# A nanobody against a polyketide synthase, mutant by mutant

The starting design was a 122-residue nanobody that sat on its target mainly through CDR3. The target was a polyketide synthase from Mycobacteriales, possibly a single domain of it.

Target sequence: MFKRRRAEGGRPPLTAAVLHGWLVEQIAERVNCSPADIDSAQPFENYGLDSRAAVQLSGKLEKLVEQRLSPAILFEYQTIDDLTVHLADRLQLSAR

Starting nanobody: QVQLQESGGGLVQAGGSLRLSCAKSGRSSSVNAMGWFRQAPGKEREFVAAIQLSSGNTNYADSVKGRFTILRDKGMNTAYLQMNSLEPEDTAVYYCAAGRYIVRKESFYKFWGQGTQVTVSS

Backbone model:
């Protein structure tokens, strides 16, 4: 019986879609709602994300993208949509 | 249990102004946001503005930015909606709402007032 093949070098490559979905899930978990209830065009602060929580999320994001990020990145790109576009461009992520 | 009471609605000519008030009574640890939704005849209720009680952070629908201002009192029991440059399209029943977050989706607001009519004539 063959095991399911895994991407070489470990986990699957990060894509813009995966990053976007991850951010939606982070916000949904924080506010204790379904991901379907998240409007990704709304500023993070509208979901109650204060400065400390924004820095915490940026730290989790650093681990996900495996690159150093400004602790202020969520203040520079204030929505899930804007942040995803920025990081996809900066990191040369595929759409999928 | 939280109760919300709107006041300040009425009839105004286009280009005019109105200020709505919403008084919150009762207590709930789940309330840190107050806001306004509106419903015109035959339309779905839509978000207007909200304010976070602890910080004063605000959120506005695009259609009202620059014309409407949401404010809160120091005691965090009253929210105000200053509506300037009113247009006939602003005619609606305005509902005060309260919840935890200042998001546009009404499902995030657990407590609602009875509504106050705003009518803008040409």
């Amino acid at each position: 019986m063959f095991k399911r093949r895994r991407a070489e070098g470990g986990r699957p490559p990060l894509t813009a879609a995966v990053l976007h979905g991850w951010l939606v899930e982070q916000i949904a978990e924080r506010v204790n709602c379904s991901p379907a209830d998240i409007d990704s065009a709304q500023p993070f602060e509208n979901y109650g994300l204060d400065s400390r929580a924004a820095v915490q999320l940026s730290g989790k994001l650093e681990k996900l993208v495996e690159q150093r990020l400004s602790p202020a990145i969520l203040f520079e790109y204030q929505t899930i949509d804007d942040l995803t576009v920025h990081l996809a461009d900066r990191l040369q992520l595929s759409a999928r | 249990q939280v109760q919300l009471q709107e006041s300040g609605g009425g009839l105004v000519q286009a280009g005019g102004s109105l200020r709505l008030s919403c008084a919150k009574s009762g207590r709930s640890s789940s309330v840190n946001a107050m806001g306004w939704f509106r419903q015109a005849p035959g339309k779905e209720r839509e978000f207007v503005a909200a304010i976070q009680l602890s910080s004063g952070n605000t959120n506005y629908a695009d259609s009202v930015k620059g014309r409407f201002t949401i404010l809160r009192d120091k005691g965090m029991n009253t929210a105000y909606l200053q509506m300037n440059s009113l247009e006939p399209e602003d005619t609606a029943v305005y509902y005060c709402a309260a919840g935890r977050y200042i998001v546009r989706k009404e499902s995030f607001y657990k407590f609602w007032g009875q509504g106050t009519q705003v009518t803008v004539s040409s």

CDR3 lay across the target's Val31, Cys33, Asn46, Tyr47 and Gly48, touched Gln42, and formed a salt bridge from its Lys105 to the target's Asp37. From CDR2, Asn59 hydrogen-bonded to Gln42. Numbering is sequential along each chain, not by an antibody scheme.

All structures and outcomes here were computed, and no affinity was measured. Each mutant was built on, and compared with, the best design so far, called the parent. Mutated positions always belong to the nanobody, and their contact partners to the target.

## 1. Y101R

Tyr101, in CDR3, packed against Val31, Tyr47 and Gly48. Given Y101R, the mutant was expected to fall far short of the parent in binding. It could not be placed reliably on the target. A flexible, charged side chain probably suited this largely nonpolar patch poorly.

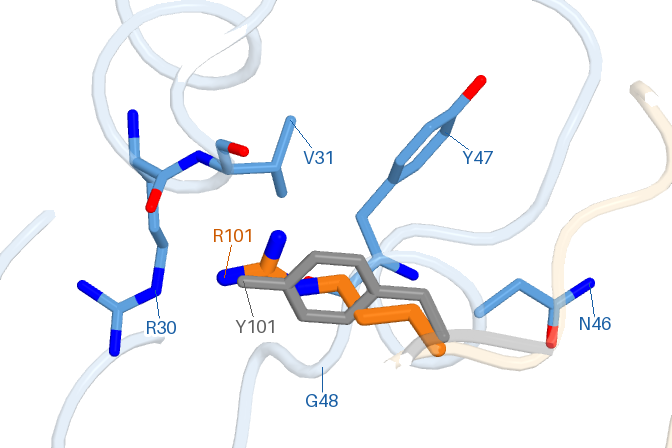
Y101R overlaid on the parent's pose near target Val31, Tyr47 and Gly48, with the old side chain gray, the new one orange and target residues blue. Here and below, any dashes link polar atoms that lie close in one sampled model; the text counts only contacts that most of the models share.

## 2. I102N

The neighbouring Ile102 rested on Asn46. With I102N, the predicted interface was likely worse than the parent's. No dependable pose emerged, but asparagine may have lacked the branched, nonpolar bulk that fitted here.

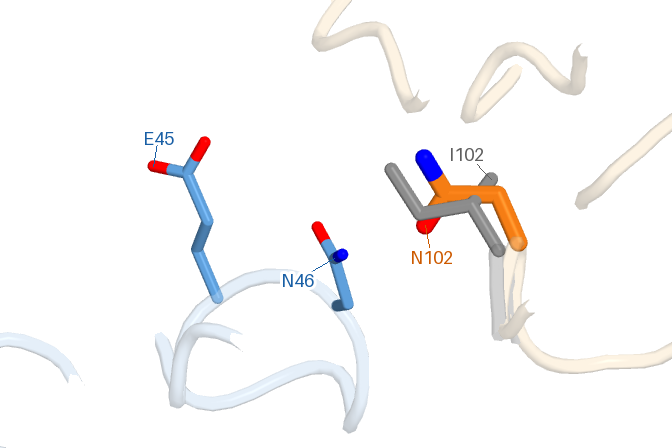
I102N overlaid on the parent's pose, beside target Glu45 and Asn46.

## 3. Q52R, F108Q and Y109W

Gln52, in CDR2, only grazed Glu45. In CDR3, Phe108 packed against Val31, Cys33 and Asp37, while Tyr109 had no lasting contact. Against the parent, the three mutations were predicted to give a better binder, which became the new parent.

Arg52 formed a salt bridge with Glu45, hydrogen-bonded to its backbone, and packed against it and Asn46. Gln108 kept the Cys33 contact and bonded to the Asn32 backbone, while Trp109 made no persistent contact. Elsewhere, hydrogen bonds appeared from Ser55 to Glu45, the Thr58 backbone to Asn46, and Asn59 to Asp39, although Lys105 lost its salt bridge. Closer engagement of CDR2 plausibly helped, but no single mutation could be credited.

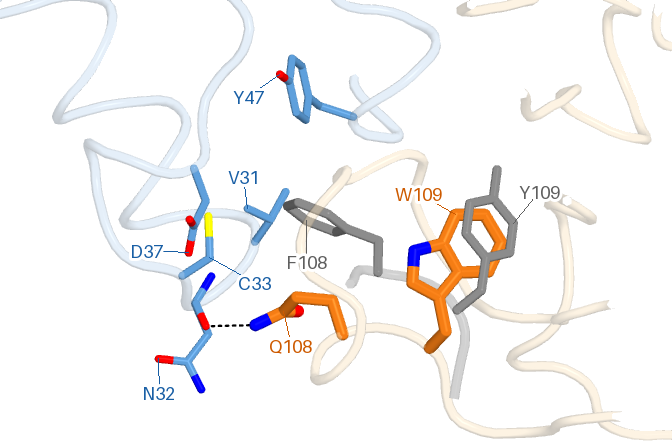
F108Q and Y109W, with target Val31, Asn32, Cys33 and Asp37.

## 4. S54D, N57K and I102R

Ser54 brushed Glu45, and Asn57 hydrogen-bonded to it. Ile102 now packed against Gln42 and Asn46 and bonded to both through its backbone. This mutant was predicted to bind much worse, and its position was uncertain. Asp54 may have repelled Glu45, or the long, charged side chains at 57 and 102 may not have fitted.

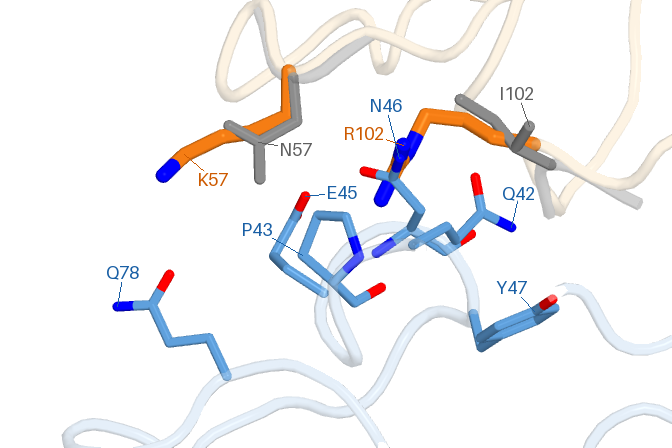
I102R and N57K overlaid on the parent's pose, near target Gln42, Glu45 and Asn46.

## 5. R52H

Arg52 held Glu45 by a salt bridge and a bond to its backbone, and also touched Asn46. Upon R52H, the complex was predicted to form less readily. Histidine kept the packing and backbone bond but not the salt bridge. Ser55 and Asn57 stopped bonding to Glu45, and Thr58 to Asn46, although Ser55 gained packing on Glu45 and Asn57 a bond to Asn46. The shorter ring seems to have unsettled the wider CDR2 network.

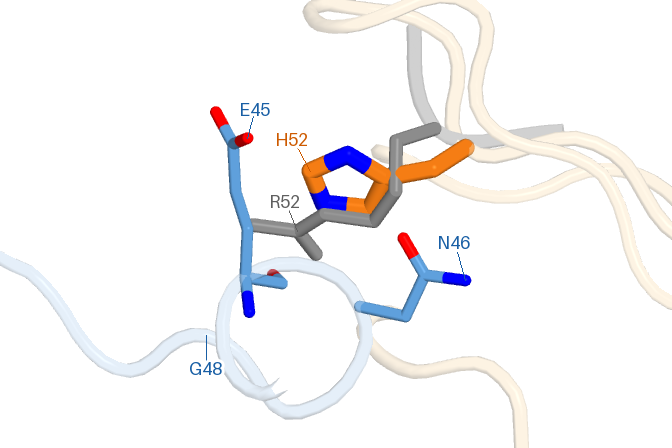
R52H, with target Glu45, Asn46 and Gly48.

## 6. Y101L

Tyr101 still covered Val31, Tyr47 and Gly48. For Y101L, the computed verdict was much worse, with no trustworthy pose. Leucine is nonpolar but shorter and not flat, so hydrophobicity alone appeared insufficient.

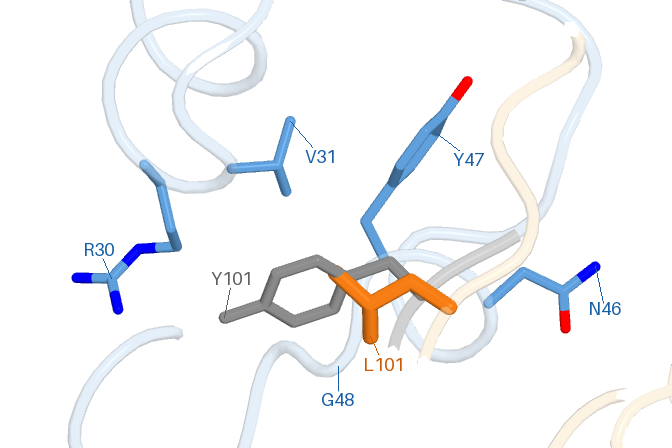
Y101L, with target Val31, Tyr47 and Gly48.

## 7. Y101M

Methionine next replaced the same tyrosine on that patch. Given Y101M, the mutant was expected to fall short of the parent. Met101 reached Val31 and Tyr47 but not Gly48. The nanobody's Arg100 gained a bond to the Val31 backbone, while Gln108 let go of Asn32 and Cys33. A long, pliable, uncharged side chain apparently replaced only part of the ring's surface.

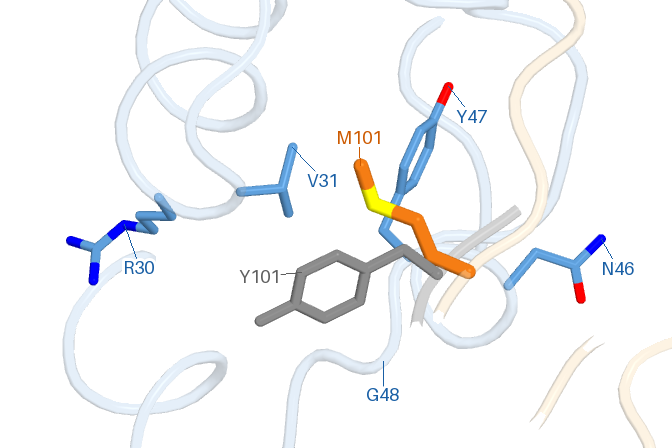
Y101M, with target Val31, Tyr47 and Gly48.

## 8. I102L and R104K

Ile102 lay against Gln42 and Asn46, and Arg104 formed a salt bridge with Asp39. With both mutations, the modelled interface was likely far worse than the parent's, and no pose was convincing. Leucine moves the side-chain branch, and lysine lacks arginine's broad hydrogen-bonding group. Either could have mattered.

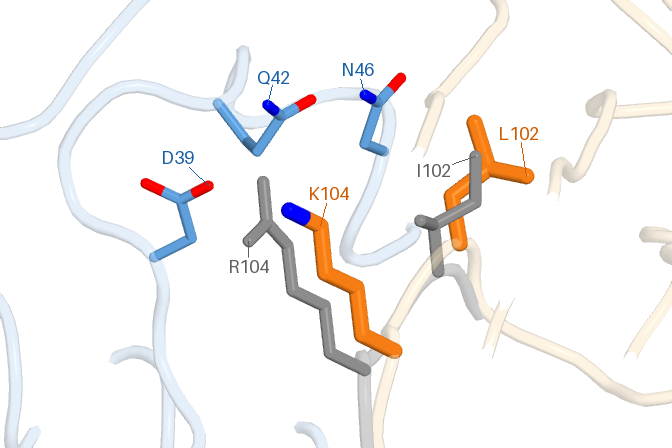
I102L and R104K, with target Asp39, Gln42 and Asn46.

## 9. N57T, N59L and Y101F

Asn57 bonded to Glu45, Asn59 bonded to Asp39 and Gln42, and Tyr101 covered the Val31 patch. Against the parent, these mutations were predicted to leave a much poorer binder, which could not be positioned with confidence. Leucine cannot make Asn59's side-chain hydrogen bonds, a plausible cost, though not separable from the other two changes.

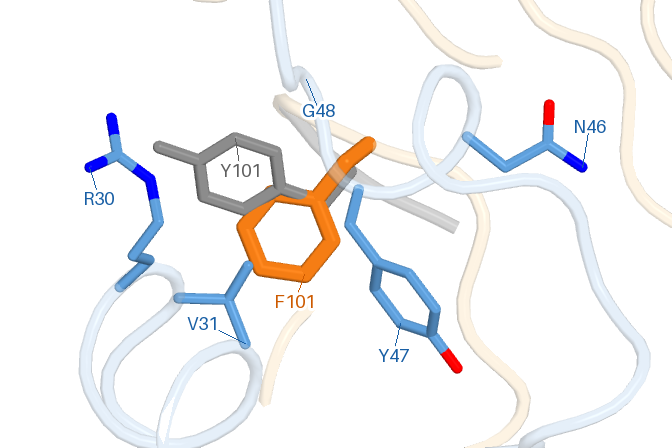
Y101F overlaid on the parent's pose, near target Val31, Tyr47 and Gly48.

## 10. Y101R and I102V

These adjacent residues together spanned Val31, Gln42, Asn46, Tyr47 and Gly48. The double mutant was predicted to bind far worse and had no reliable pose. Arg101 had already fared badly alone, so this said little about valine.

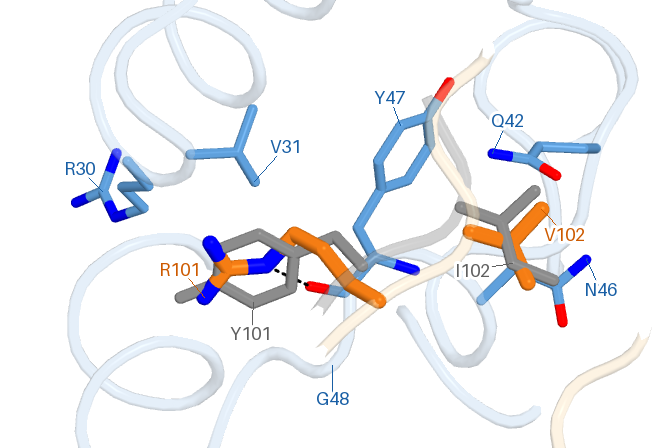
Y101R and I102V, with target Val31, Gln42, Asn46 and Tyr47.

## 11. S55T, N57Q and Y101F

Ser55 and Asn57 both hydrogen-bonded to Glu45, while Tyr101 lay on Val31, Tyr47 and Gly48. Upon these mutations, the complex was predicted to form much less readily, and its geometry was unresolved. The larger CDR2 side chains may have crowded Glu45, or the tyrosine hydroxyl may have been missed.

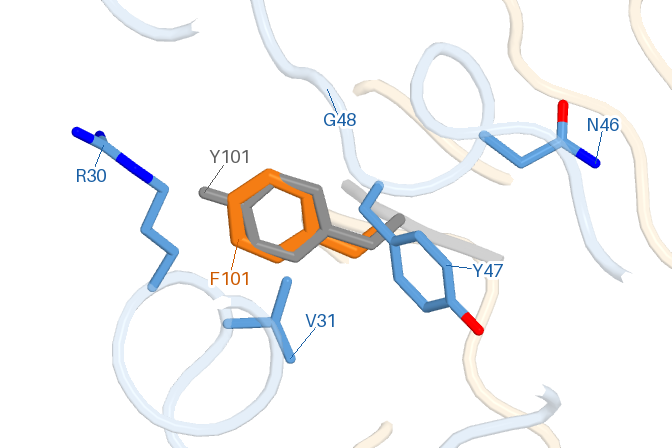
Y101F, with target Val31, Tyr47 and Gly48.

## 12. S55I

Here only Ser55, a hydrogen-bond partner of Glu45, was changed. For S55I, the computed verdict was far worse, without a credible pose. Isoleucine removed the hydroxyl and probably pressed nonpolar bulk against a carboxylate.

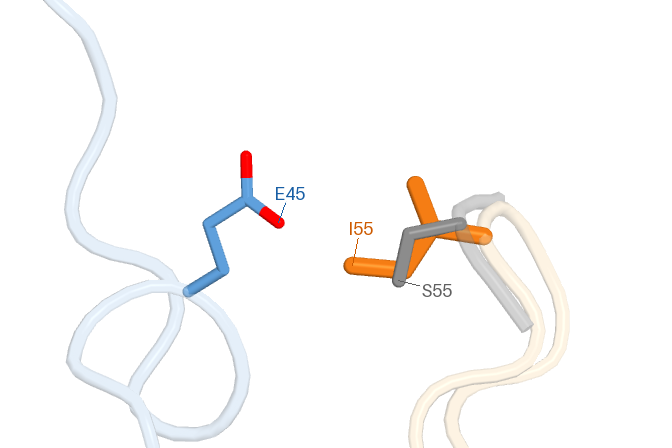
S55I, beside target Glu45.

## 13. N57S and K110D

Asn57 bonded to Glu45, whereas Lys110, in CDR3, had no lasting target contact. Given these mutations, the mutant was expected to surpass the parent, and it was carried forward.

Ser57 packed against Glu45 and hydrogen-bonded to Asn46, and Asp110 made no steady contact. Arg52 lost its salt bridge and its packing on Asn46, so that bridge was evidently dispensable. The smaller serine may have fitted better, but the contacts did not clearly explain the gain, and the charge reversal could have contributed.

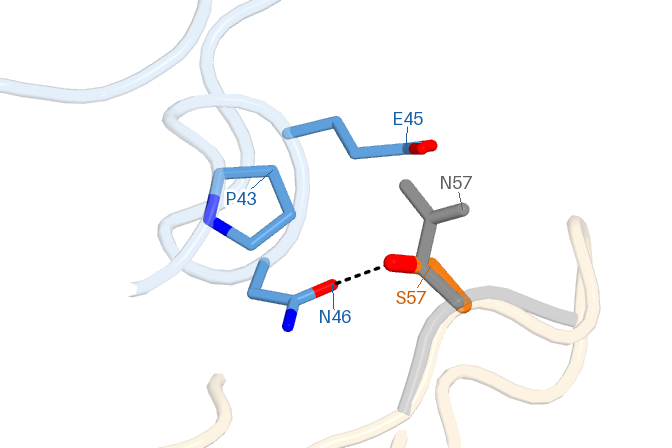
N57S, with target Pro43, Glu45 and Asn46.

## 14. T58S, N59I and I102V

Thr58 bonded to Asn46 through its backbone, Asn59 to Asp39 and Gln42, and Ile102 lay against Gln42 and Asn46. The mutant's predicted interface was likely much worse than the parent's, with no dependable placement. As with leucine, a nonpolar residue at 59 would forfeit hydrogen bonds, though trimming 58 or 102 might also have hurt.

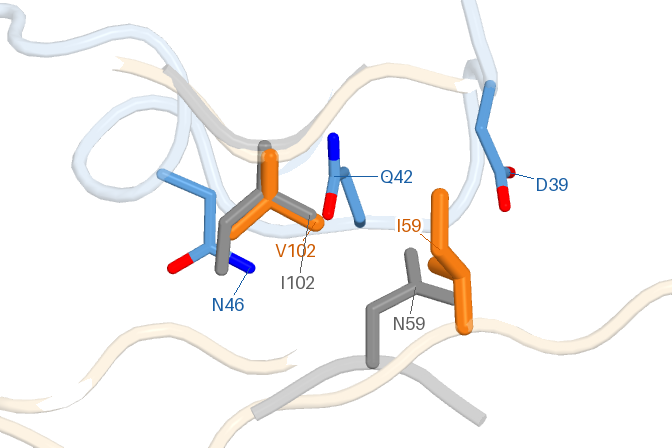
I102V and N59I, with target Asp39, Gln42 and Asn46.

## 15. S55E and Y101N

Ser55 bonded to Glu45, and Tyr101 covered its usual patch. Against the parent, the pair was predicted to leave a far poorer binder. The nanobody adopted a different pose, with the Glu55 backbone bonded to Gln42 and Asn101 making no stable contact. Repulsion from Glu45 and loss of the ring could each have displaced it.

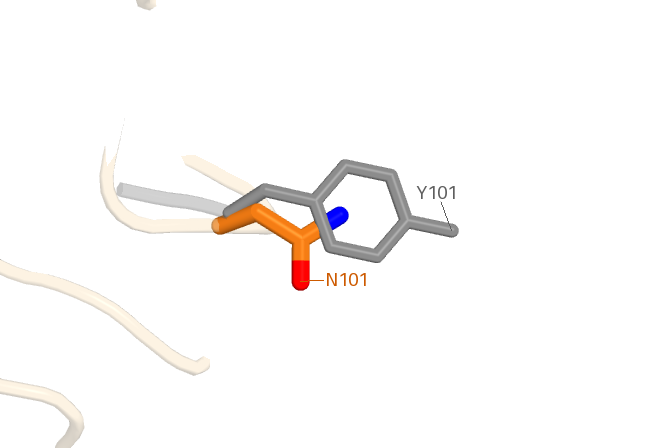
Y101N with the parent laid onto the mutant's pose, and no target residue close enough to draw.

## 16. S57D, Y101F and R104K

Ser57 touched Glu45 and bonded to Asn46, Tyr101 lay on the Val31 patch, and Arg104 paired with Asp39. This mutant was predicted to bind much worse and could not be placed reliably. Asp57 would put a negative charge beside Glu45, but the other two mutations, never tested alone, remained suspects.

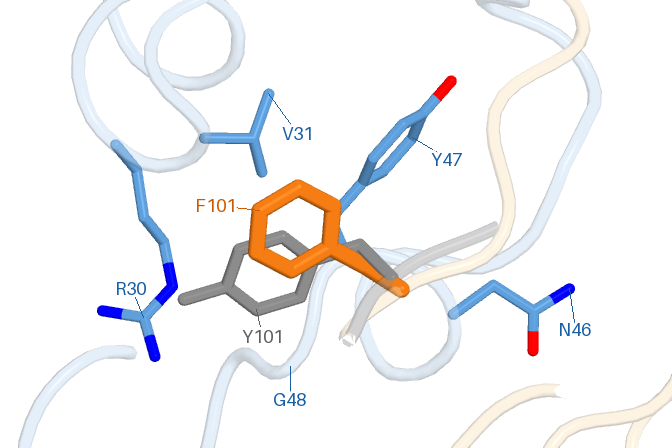
Y101F overlaid on the parent's pose, near target Val31, Tyr47 and Gly48.

## 17. V103I

Val103, in CDR3, packed against Tyr47. Upon V103I, the complex was predicted to form more readily, and the mutation was kept. Ile103 retained Tyr47 and also reached Val31 and Cys33. Its extra carbon probably filled nonpolar space while preserving valine's branching near the backbone.

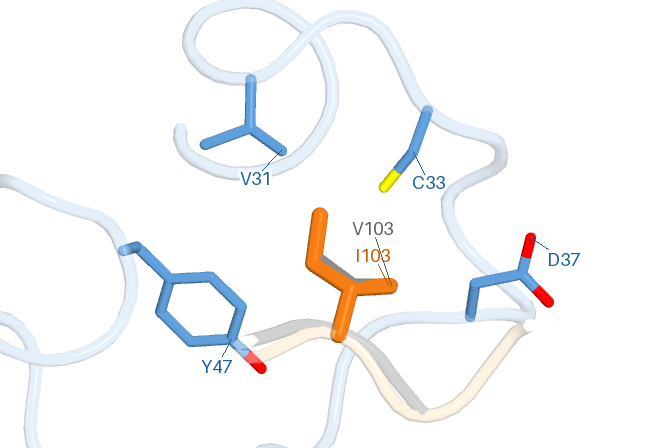
V103I, with target Val31, Cys33 and Tyr47.

## What this target wants

The best design carried Q52R, N57S, V103I, F108Q, Y109W and K110D. It was predicted to bind far better than the start, with moderate confidence in the modelled interface.

Final nanobody: QVQLQESGGGLVQAGGSLRLSCAKSGRSSSVNAMGWFRQAPGKEREFVAAIRLSSGSTNYADSVKGRFTILRDKGMNTAYLQMNSLEPEDTAVYYCAAGRYIIRKESQWDFWGQGTQVTVSS

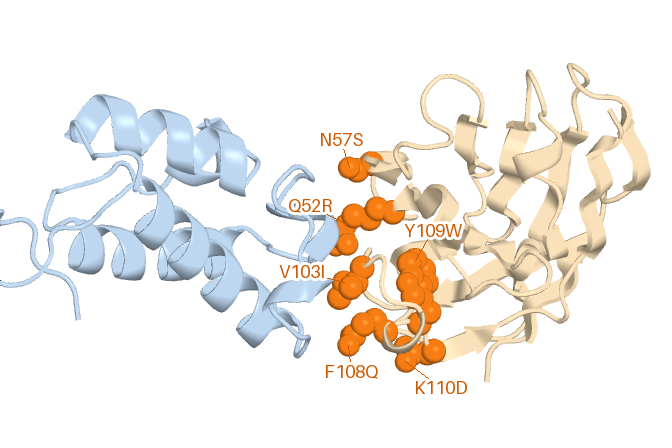
The final complex, with the target pale blue, the nanobody pale orange and side chains that differ from the start as orange spheres.

The predictions favored nonpolar packing from CDR3 on the target's Val31, Cys33, Tyr47 and Gly48, supplied by tyrosine at 101 and isoleucine at 103. They also favored keeping Ile102 against Gln42 and Asn46, with its backbone hydrogen bonds. Arg104 paired with Asp39 and Lys105 touched Asp37, though neither was tested alone.

From CDR2, they favored polar partners for the target's Asp39, Gln42, Glu45 and Asn46: arginine at 52, small serines at 55 and 57, the backbone of 58, and asparagine at 59.

The clearest things to avoid were nonaromatic residues at 101, asparagine at 102, histidine at 52 and nonpolar bulk at 55. Acidic residues near Glu45, nonpolar residues at 59, Phe101 and Lys104 also appeared in poorer predicted binders, but only alongside other mutations.